# Nanobody design against a Sphaerotilaceae DUF6265 protein

The nanobody covered a patch of strands on a DUF6265 domain-containing protein from Sphaerotilaceae. Leucine, valine and phenylalanine side chains lined this surface, with polar and charged residues on the strands and loops around them.

Target sequence: MLATLLLAAGLSASPADLAFMQGSWEGRLGSLQLQERWTDAAGGLMLGVARNLKGEGAARRAVGFEFLRIEFRQDGSVVYVAQPQGRPPTEFRLTALETGSARFENPQHDHPKSIRYRLEGPDDLVAELEGTEGTQRFRFQRAPSGER

Starting nanobody: QVQLQESGGGLVQAGGSLRLSCAASGRTSDLFGMGWFRQAPGKEREFVATIMLLLGTTYYTDSVKGRFTISRDNAKNTVYLQMNSLKPDDTAVYYCAASEKWGSWKLEAEDVNYWGQGTQVTVSS

The predicted pose of the binder on its target:
């Protein structure tokens, strides 16, 4: 008996599989301060934002942003949608999933082709952008929950 | 405010080399990316190469990978494009570009704050 292995396009997941990304996250890259926030996955939708800042105190100013979301679509696919600077969306499909780690890919995109979020400790998140020229890594610490 | 000054363009035979330079002056401490775009007659301006100034990471459009190298000299606020194995299809006006916007992706034309005046590169067969 010959078993045929079929590879599905894209990978399904539950909201619980991506819960590790939920929260407020802060990091630094030289003079750049990085902020990223993700909601829970309510109604098959997980919302995200990135805000990039330079300067300190009253002199802090925004120097970049992204609108982000993850859609748990009715066809079973899980899609990371990025709008850097609010530009038209680019979609990346979930292709790998492990505890505390998710990889989204778009091989048709010039850069990045892959976006991966990976928890390295309960409060340590790494975002990795990969393409043919290599990998960029952005390291975040979980920020305290917003309180008044 | 930033001013960009390109140099190094010219006429070269196919298979030859050129090195473009872009000197940035003014308020350069606000820059996050510098790079090169090019525009051939009748075409839209297209991305060629970028260097992310905080990371030092470089990106290239597919058609120039392995032939072009972007680099920088931070002491002079200067970015270089070494162009080897030039082809007639590389003929274009080459523009230096700089951005005060942070992006984790390649430098997009919409994010460019400052453009150089352009330098002509002509590759003959």
């Amino acid at each position: 008996m010959l078993a045929t292995l079929l590879l599905a396009a894209g990978l399904s997941a539950s909201p619980a599989d991506l819960a590790f990304m939920q929260g407020s996250w802060e990091g630094r890259l030289g003079s750049l301060q990085l902020q990223e926030r993700w909601t829970d996955a309510a109604g098959g939708l997980m919302l995200g934002v990135a805000r990039n800042l330079k300067g300190e105190g009253a002199a802090r100013r925004a120097v970049g942003f992204e609108f982000l979301r993850i859609e748990f679509r009715q066809d079973g696919s899980v899609v990371y949608v990025a709008q850097p600077q609010g530009r038209p969306p680019t979609e990346f499909r979930l292709t790998a999933l492990e505890t505390g780690s998710a990889r989204f890919e778009n091989p048709q995109h010039d850069h990045p082709k892959s976006i991966r979020y990976r928890l390295e400790g309960p409060d340590d998140l790494v975002a990795e952008l990969e393409g043919t020229e290599g990998t960029q890594r952005f390291r975040f610490q979980r920020a305290p929950s917003g309180e008044r | 405010q930033v001013q960009l000054q390109e140099s190094g363009g010219g006429l070269v035979q196919a298979g030859g080399s050129l090195r473009l330079s872009c000197a940035a002056s003014g308020r350069t401490s606000d820059l996050f990316g510098m790079g090169w775009f090019r525009q051939a007659p009748g075409k839209e301006r297209e991305f060629v190469a970028t260097i992310m100034l905080l990371l030092g990471t470089t990106y290239y459009t597919d058609s120039v990978k392995g032939r072009f190298t972007i680099s920088r000299d931070n002491a002079k606020n200067t970015v270089y494009l070494q162009m080897n194995s030039l082809k007639p299809d590389d003929t274009a006006v080459y523009y230096c570009a700089a951005s005060e916007k942070w992006g984790s992706w390649k430098l997009e034309a919409e994010d460019v704050n400052y453009w150089g005046q352009g330098t002509q590169v002509t590759v003959s067969s």

All structures and outcomes here came from computation, and none was measured. Numbering is sequential along each chain and follows no antibody scheme. Every mutation was in the binder, and each mutant was built on and compared with the incumbent, the best design up to that point.

## 1. Met52Trp and Trp102Phe

Met52 in CDR2 grazed target Gln136. Trp102 in CDR3 lay against target Leu29, Leu32, Asn52 and Phe138, with backbone hydrogen bonds to target Val63 and Gln85. The pair was predicted to be harmless, and the incumbent stayed. Trp52 made no steady contact, while Phe102 kept all but the Gln85 bond, suggesting that the smaller ring suited this hydrophobic patch.

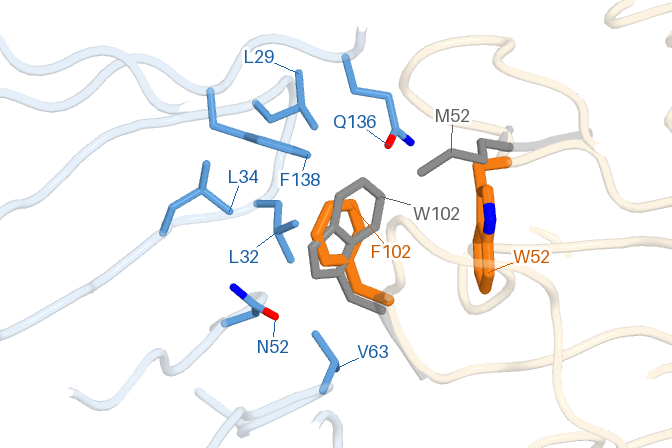
Trp102Phe and Met52Trp with target Leu29, Leu32, Gln136 and Phe138, showing old side chains in gray, new ones in orange and target residues in blue. Throughout, dashed lines are the polar contacts of just the one model drawn; the description keeps to bonds found in a majority of the models.

## 2. Lys101Ile and Trp102Phe

Trp102Phe was now paired with a change at its neighbor Lys101, which only brushed target Val63. This combination was predicted to stabilize the complex, and both mutations were carried forward. Ile101 rested on target Val63 and Gln85, and Phe102 also reached target Leu34. Isoleucine plausibly suited the valine better than lysine had, though no mutant tested it alone.

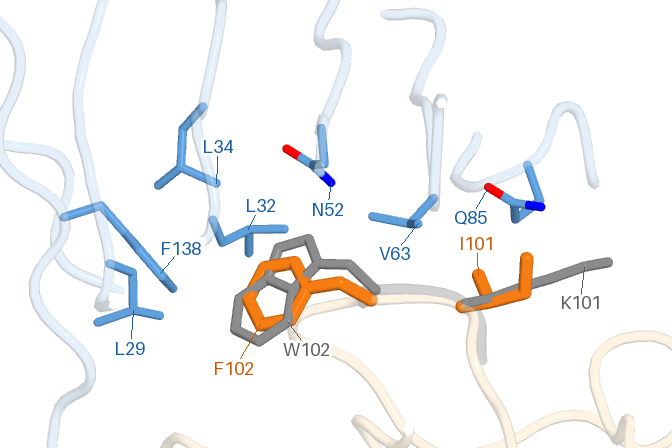
Trp102Phe and Lys101Ile with target Leu29, Leu32, Leu34, Val63, Gln85 and Phe138.

## 3. Phe32Trp and Leu54Ile

Phe32 in CDR1 contacted target Leu32, Lys54 and Val63, while Leu54 in CDR2 met target Leu29 and Leu32. The mutations were predicted to be harmful. Trp32 lost Val63, and Ile54 kept only a faint touch on Leu29. Poorer hydrophobic packing was the likely cost, but it could not be assigned to either change.

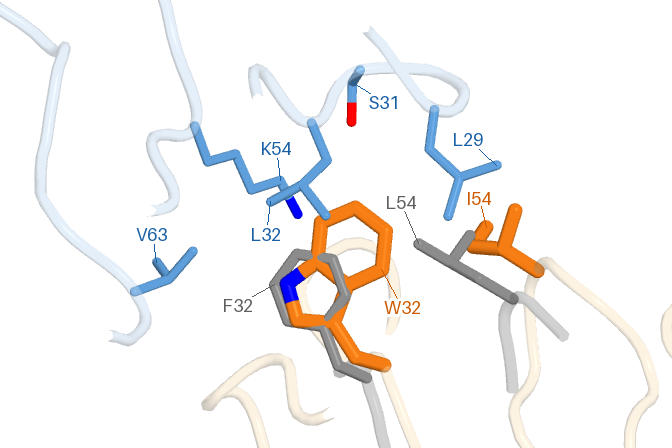
Phe32Trp and Leu54Ile with target Leu29, Leu32, Lys54 and Val63.

## 4. Ser104Thr and Asp111Leu

In CDR3, Ser104 sat against target Phe138, and Asp111 formed a salt bridge with target Arg87. Predicted stability hardly moved, so neither mutation was kept. Thr104 added target Leu129, and Leu111 lay along target Gln85 and Arg87. The new packing may have offset the lost charge pair.

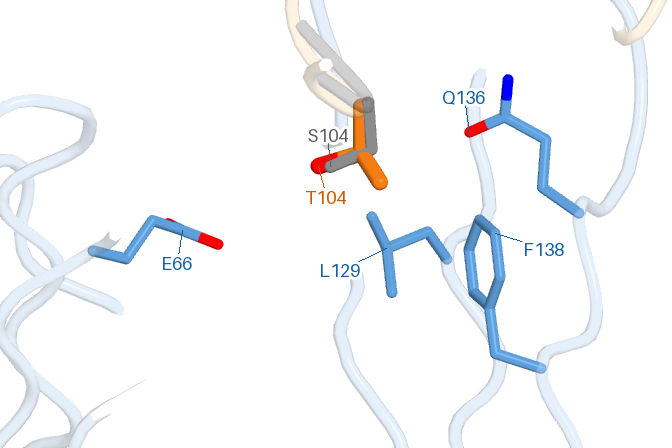
Ser104Thr with target Leu129, Gln136 and Phe138.

## 5. Phe32Leu and Trp105Gly

Phe32 touched target Leu32, Lys54 and Val63. Trp105 in CDR3 spread across target Ala82, Pro84, Thr90, Phe92, His109 and Pro112. Shrinking both was predicted to be helpful, and this mutant became the incumbent.

Binder Leu32 retained target Leu32 and Val63, while Gly105 merely skimmed target His111. Binder Ser104 gained a backbone hydrogen bond to that histidine, and binder Asp30 lost its salt bridge to target Lys54. The contacts alone did not explain the gain, though glycine may have let CDR3 settle with less strain.

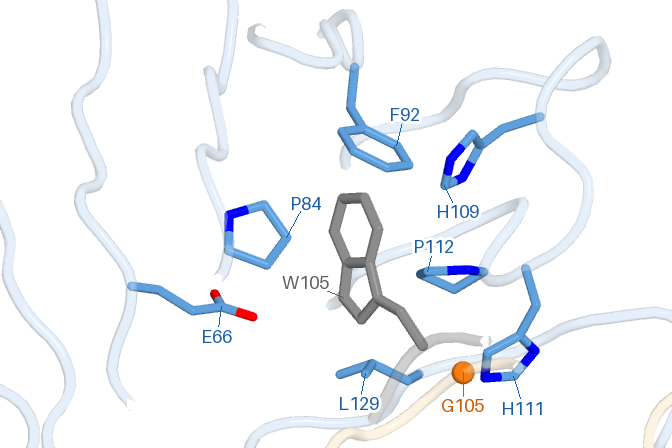
Trp105Gly with target Pro84, Phe92, His109, His111 and Pro112.

## 6. Ser29Gly and Phe102Ser

Ser29 in CDR1 hydrogen-bonded through its backbone to target Lys54, and Phe102 covered target Leu29, Leu32, Asn52 and Phe138. Together the changes were predicted to destabilize the complex. Gly29 preserved its bond. Ser102 kept the backbone link to target Val63 and hydrogen-bonded to Asn52, which probably could not make up for uncovering the hydrophobic patch.

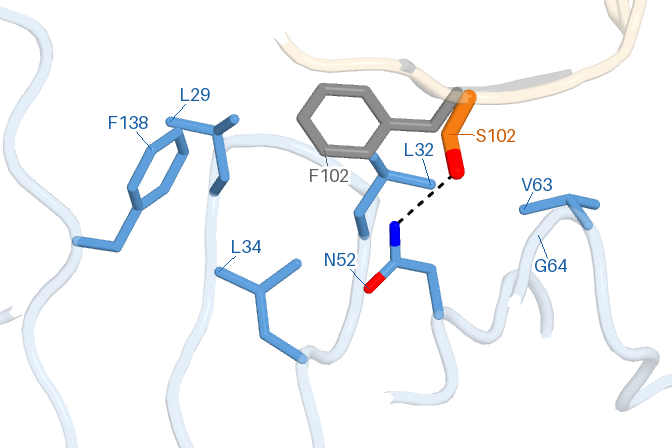
Phe102Ser with target Leu29, Leu32, Asn52, Val63 and Phe138.

## 7. Asp30Thr and Leu55Pro

Asp30 in CDR1 paired with target Arg61, and Leu55 in CDR2 leaned on target Leu29, Gln136 and Phe138. The prediction was for a strongly destabilized complex. The binder could not be placed reliably, leaving its new contacts unknown. Loss of the charge pair, distortion of CDR2 by proline, or both could have been responsible.

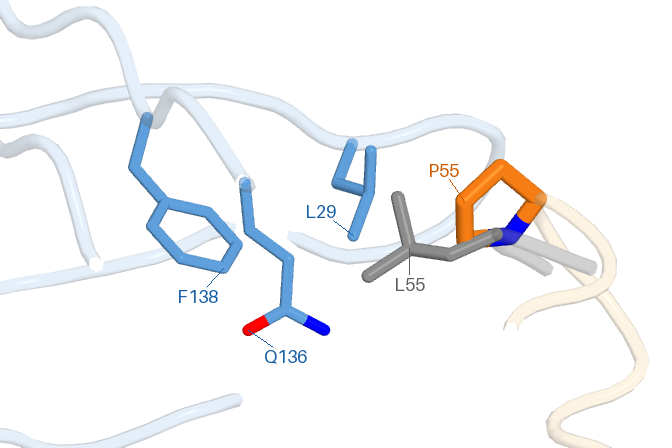
Leu55Pro, laid onto the earlier design's pose, with target Leu29, Gln136 and Phe138.

## 8. Ile101Val and Glu110Lys

Ile101 contacted target Val63, while Glu110 in CDR3 made a salt bridge with target Arg87. This mutant was predicted to be harmful. Val101 touched target Gln85 in place of Val63, and Lys110 lay against Arg87. Bringing two positive charges together was a plausible penalty, as was shortening the side chain at 101.

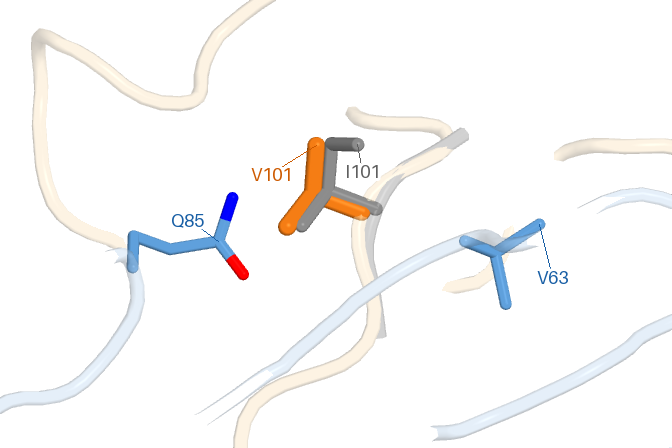
Ile101Val with target Val63 and Gln85.

## 9. Leu32Lys, Tyr59His and Gly105Lys

Binder Leu32 met target Leu32 and Val63, and Gly105 grazed target His111. Tyr59 in CDR2 lay on target His111 and Glu133 and hydrogen-bonded to target Gln136. A large destabilization was predicted, and no dependable binding arrangement emerged. Lysine at 32 would have brought charge to a hydrophobic spot, but the effects of the three changes could not be separated.

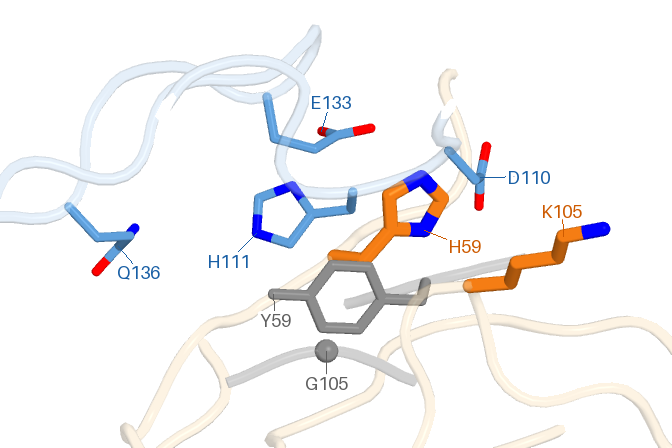
Tyr59His and Gly105Lys with target Asp110, His111, Glu133 and Gln136.

## 10. Thr58Lys and Asp111Gln

Thr58 in CDR2 lightly touched target Glu133, and Asp111 paired with target Arg87. The substitutions were predicted to destabilize the complex. Lys58 formed no salt bridge with the glutamate, and Gln111 only brushed target Gln85. Although binder Glu108 gained a bridge to Arg87, position 111 may have suffered from offering neither the charge of aspartate nor the packing of leucine.

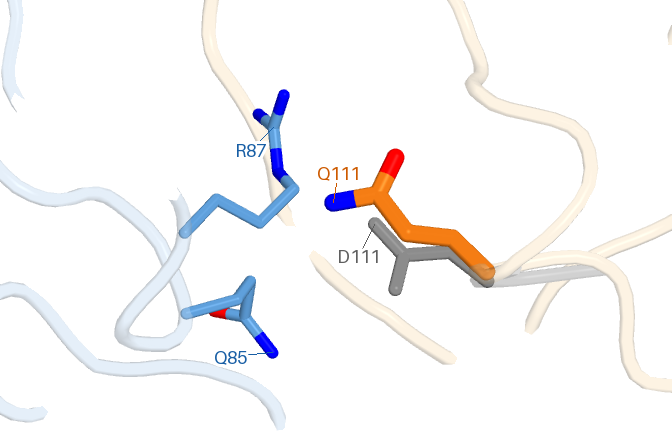
Asp111Gln with target Gln85 and Arg87.

## 11. Tyr59His, Ser104Thr and Glu110Tyr

Tyr59 contacted target His111, Glu133 and Gln136, the Ser104 backbone bonded to target His111 and Gln136, and Glu110 paired with target Arg87. The set was predicted to be harmless but no improvement, and it was not kept. His59 retained only His111. Thr104 held its bonds and added target Leu129 and Phe138, while Tyr110 lay along Arg87. Packing may again have balanced lost polar contacts.

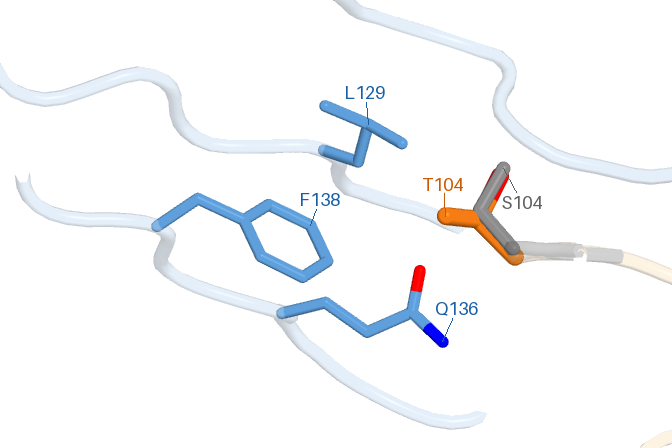
Ser104Thr with target Leu129, Gln136 and Phe138.

## 12. Asp30Glu and Tyr59Gly

Asp30 bridged to target Arg61, and Tyr59 spanned target His111, Glu133 and Gln136. Changing both was predicted to be harmful. Glu30 reached target Lys54 as well as Arg61, but Gly59 hardly met the target, and binder Ser104 lost its backbone hydrogen bonds. The ring at 59 may have helped to seat the neighboring CDR3.

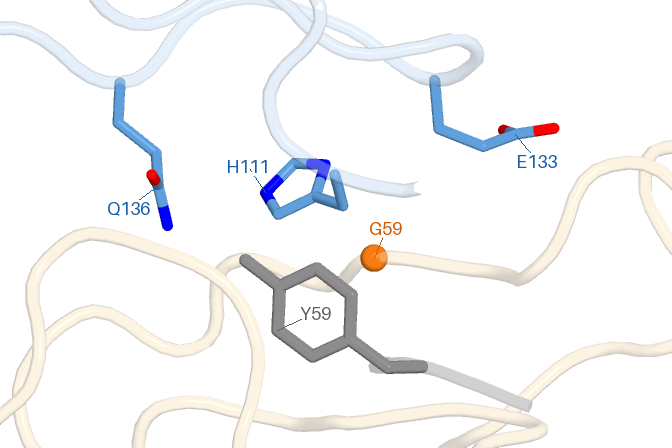
Tyr59Gly with target His111, Glu133 and Gln136.

## 13. Leu54Pro, Gly105Val and Asp111Asn

Leu54 rested on target Leu32, Gly105 skimmed target His111, and Asp111 paired with target Arg87. The complex was predicted to be greatly destabilized. Pro54 shifted to target Leu29, Val105 pressed on His111, and Asn111 lost the salt bridge. Binder Ser104 also lost its bond to target Gln136. Proline and valine both restrict the backbone and may have strained their loops.

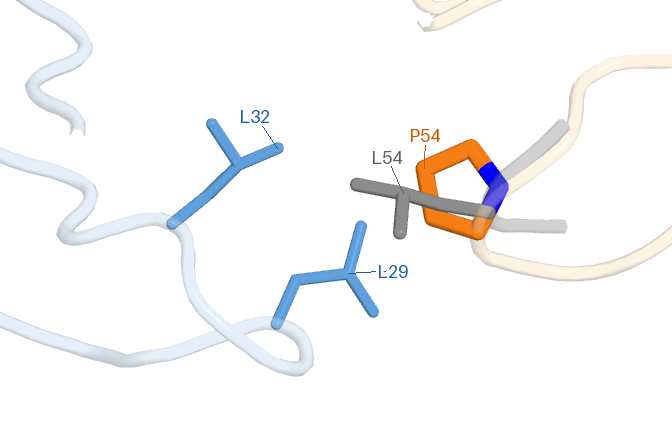
Leu54Pro with target Leu29 and Leu32.

## 14. Tyr59Phe and Glu110Asn

Tyr59 hydrogen-bonded to target Gln136 beside target His111 and Glu133, and Glu110 bridged to target Arg87. The predicted effect was neutral, leaving the incumbent in place. Phe59 kept only His111, and Asn110 had no lasting contact. Both the tyrosine hydroxyl and this salt bridge therefore appeared dispensable.

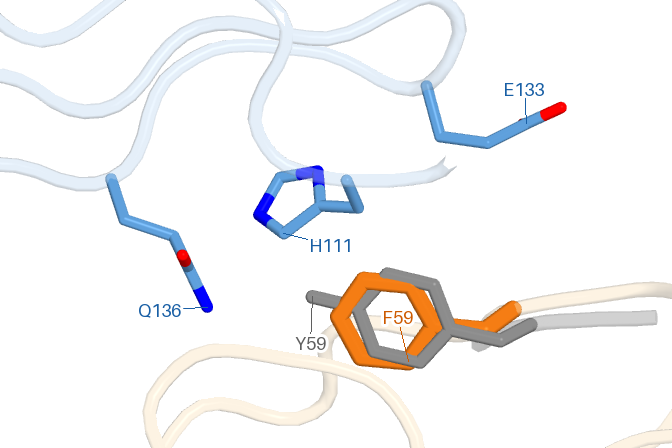
Tyr59Phe with target His111, Glu133 and Gln136.

## 15. Asp30Tyr and Leu32Val

In CDR1, Asp30 paired with target Arg61, and binder Leu32 sat on target Leu32 and Val63. These mutations were predicted to be very harmful. Tyr30 lay against Arg61 and hydrogen-bonded to the backbone of target Ala59, while Val32 left its hydrophobic partners for target Lys54. Binder Ser104 lost its backbone bonds too, suggesting that the disturbance spread beyond CDR1.

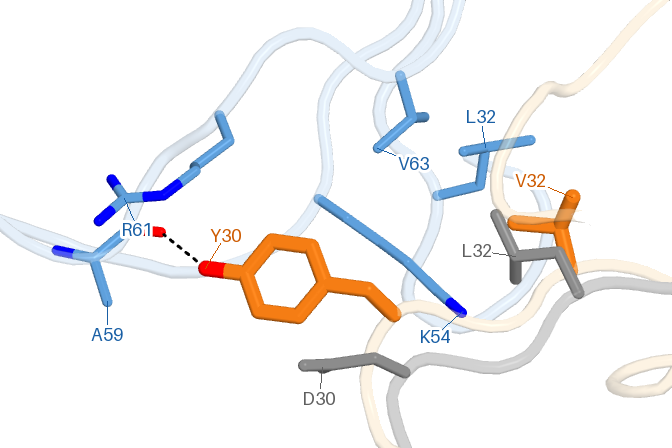
Asp30Tyr and Leu32Val with target Leu32, Lys54, Ala59, Arg61 and Val63.

## 16. Leu54Ile, Ser104Val and Glu108Tyr

Leu54 touched target Leu32, the Ser104 backbone bonded to target His111 and Gln136, and Glu108 in CDR3 lay against target Arg87. The combination was predicted to stabilize the complex, and all three mutations were kept.

Unlike in mutant 3, Ile54 contacted both target Leu29 and Leu32. Val104 traded the hydrogen bonds for packing against target His111, Leu129 and Gln136, and Tyr108 stayed on Arg87. Binder Lys106 lost its salt bridge to target Asp110. Added nonpolar contact probably outweighed the polar losses, though no single mutation could be credited.

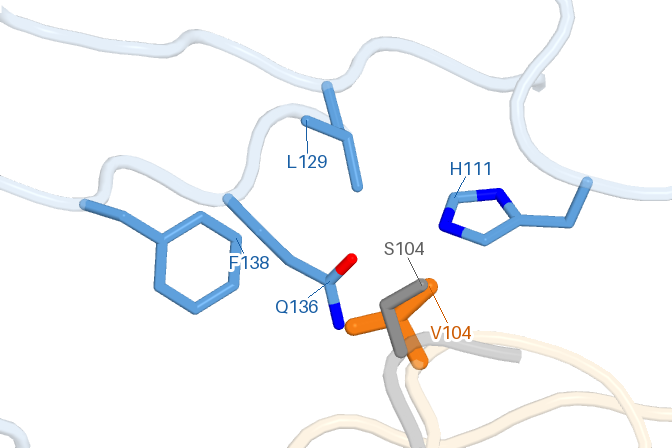
Ser104Val with target His111, Leu129, Gln136 and Phe138.

## What the target wants from a binder

Mutant 16 was the best design, carrying Phe32Leu, Leu54Ile, Lys101Ile, Trp102Phe, Ser104Val, Trp105Gly and Glu108Tyr. It was predicted to form a far more stable complex than the starting nanobody, with a confidently modelled interface.

Final nanobody: QVQLQESGGGLVQAGGSLRLSCAASGRTSDLLGMGWFRQAPGKEREFVATIMLILGTTYYTDSVKGRFTISRDNAKNTVYLQMNSLKPDDTAVYYCAASEIFGVGKLYAEDVNYWGQGTQVTVSS

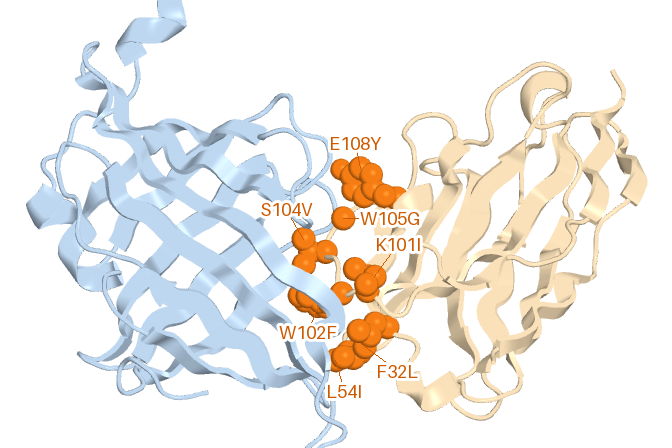
The final complex, with the target in pale blue, the binder in pale orange and side chains that differ from the start as orange spheres.

The predictions favored hydrophobic cover for target Leu29, Leu32, Val63 and Phe138. In the binder, this meant an aromatic ring at 102 with its backbone bonded to target Val63, supported by Leu32, Ile54 and Leu55. They also favored isoleucine at 101, valine at 104 near target Leu129, glycine at 105, and a ring at 59 against target His111.

Around that core, the favored designs kept Asp30 facing target Arg61 and surrounded target Arg87 with Tyr108, Glu110 and Asp111, although the charge at 110 seemed optional.

Since mutations always came in groups, the warnings are tentative. The predictions argued against proline at binder positions 54 or 55, serine at 102, glycine at 59, lysine at 110, an uncharged residue at 30, an amide at 111, and tryptophan, lysine or valine at 32.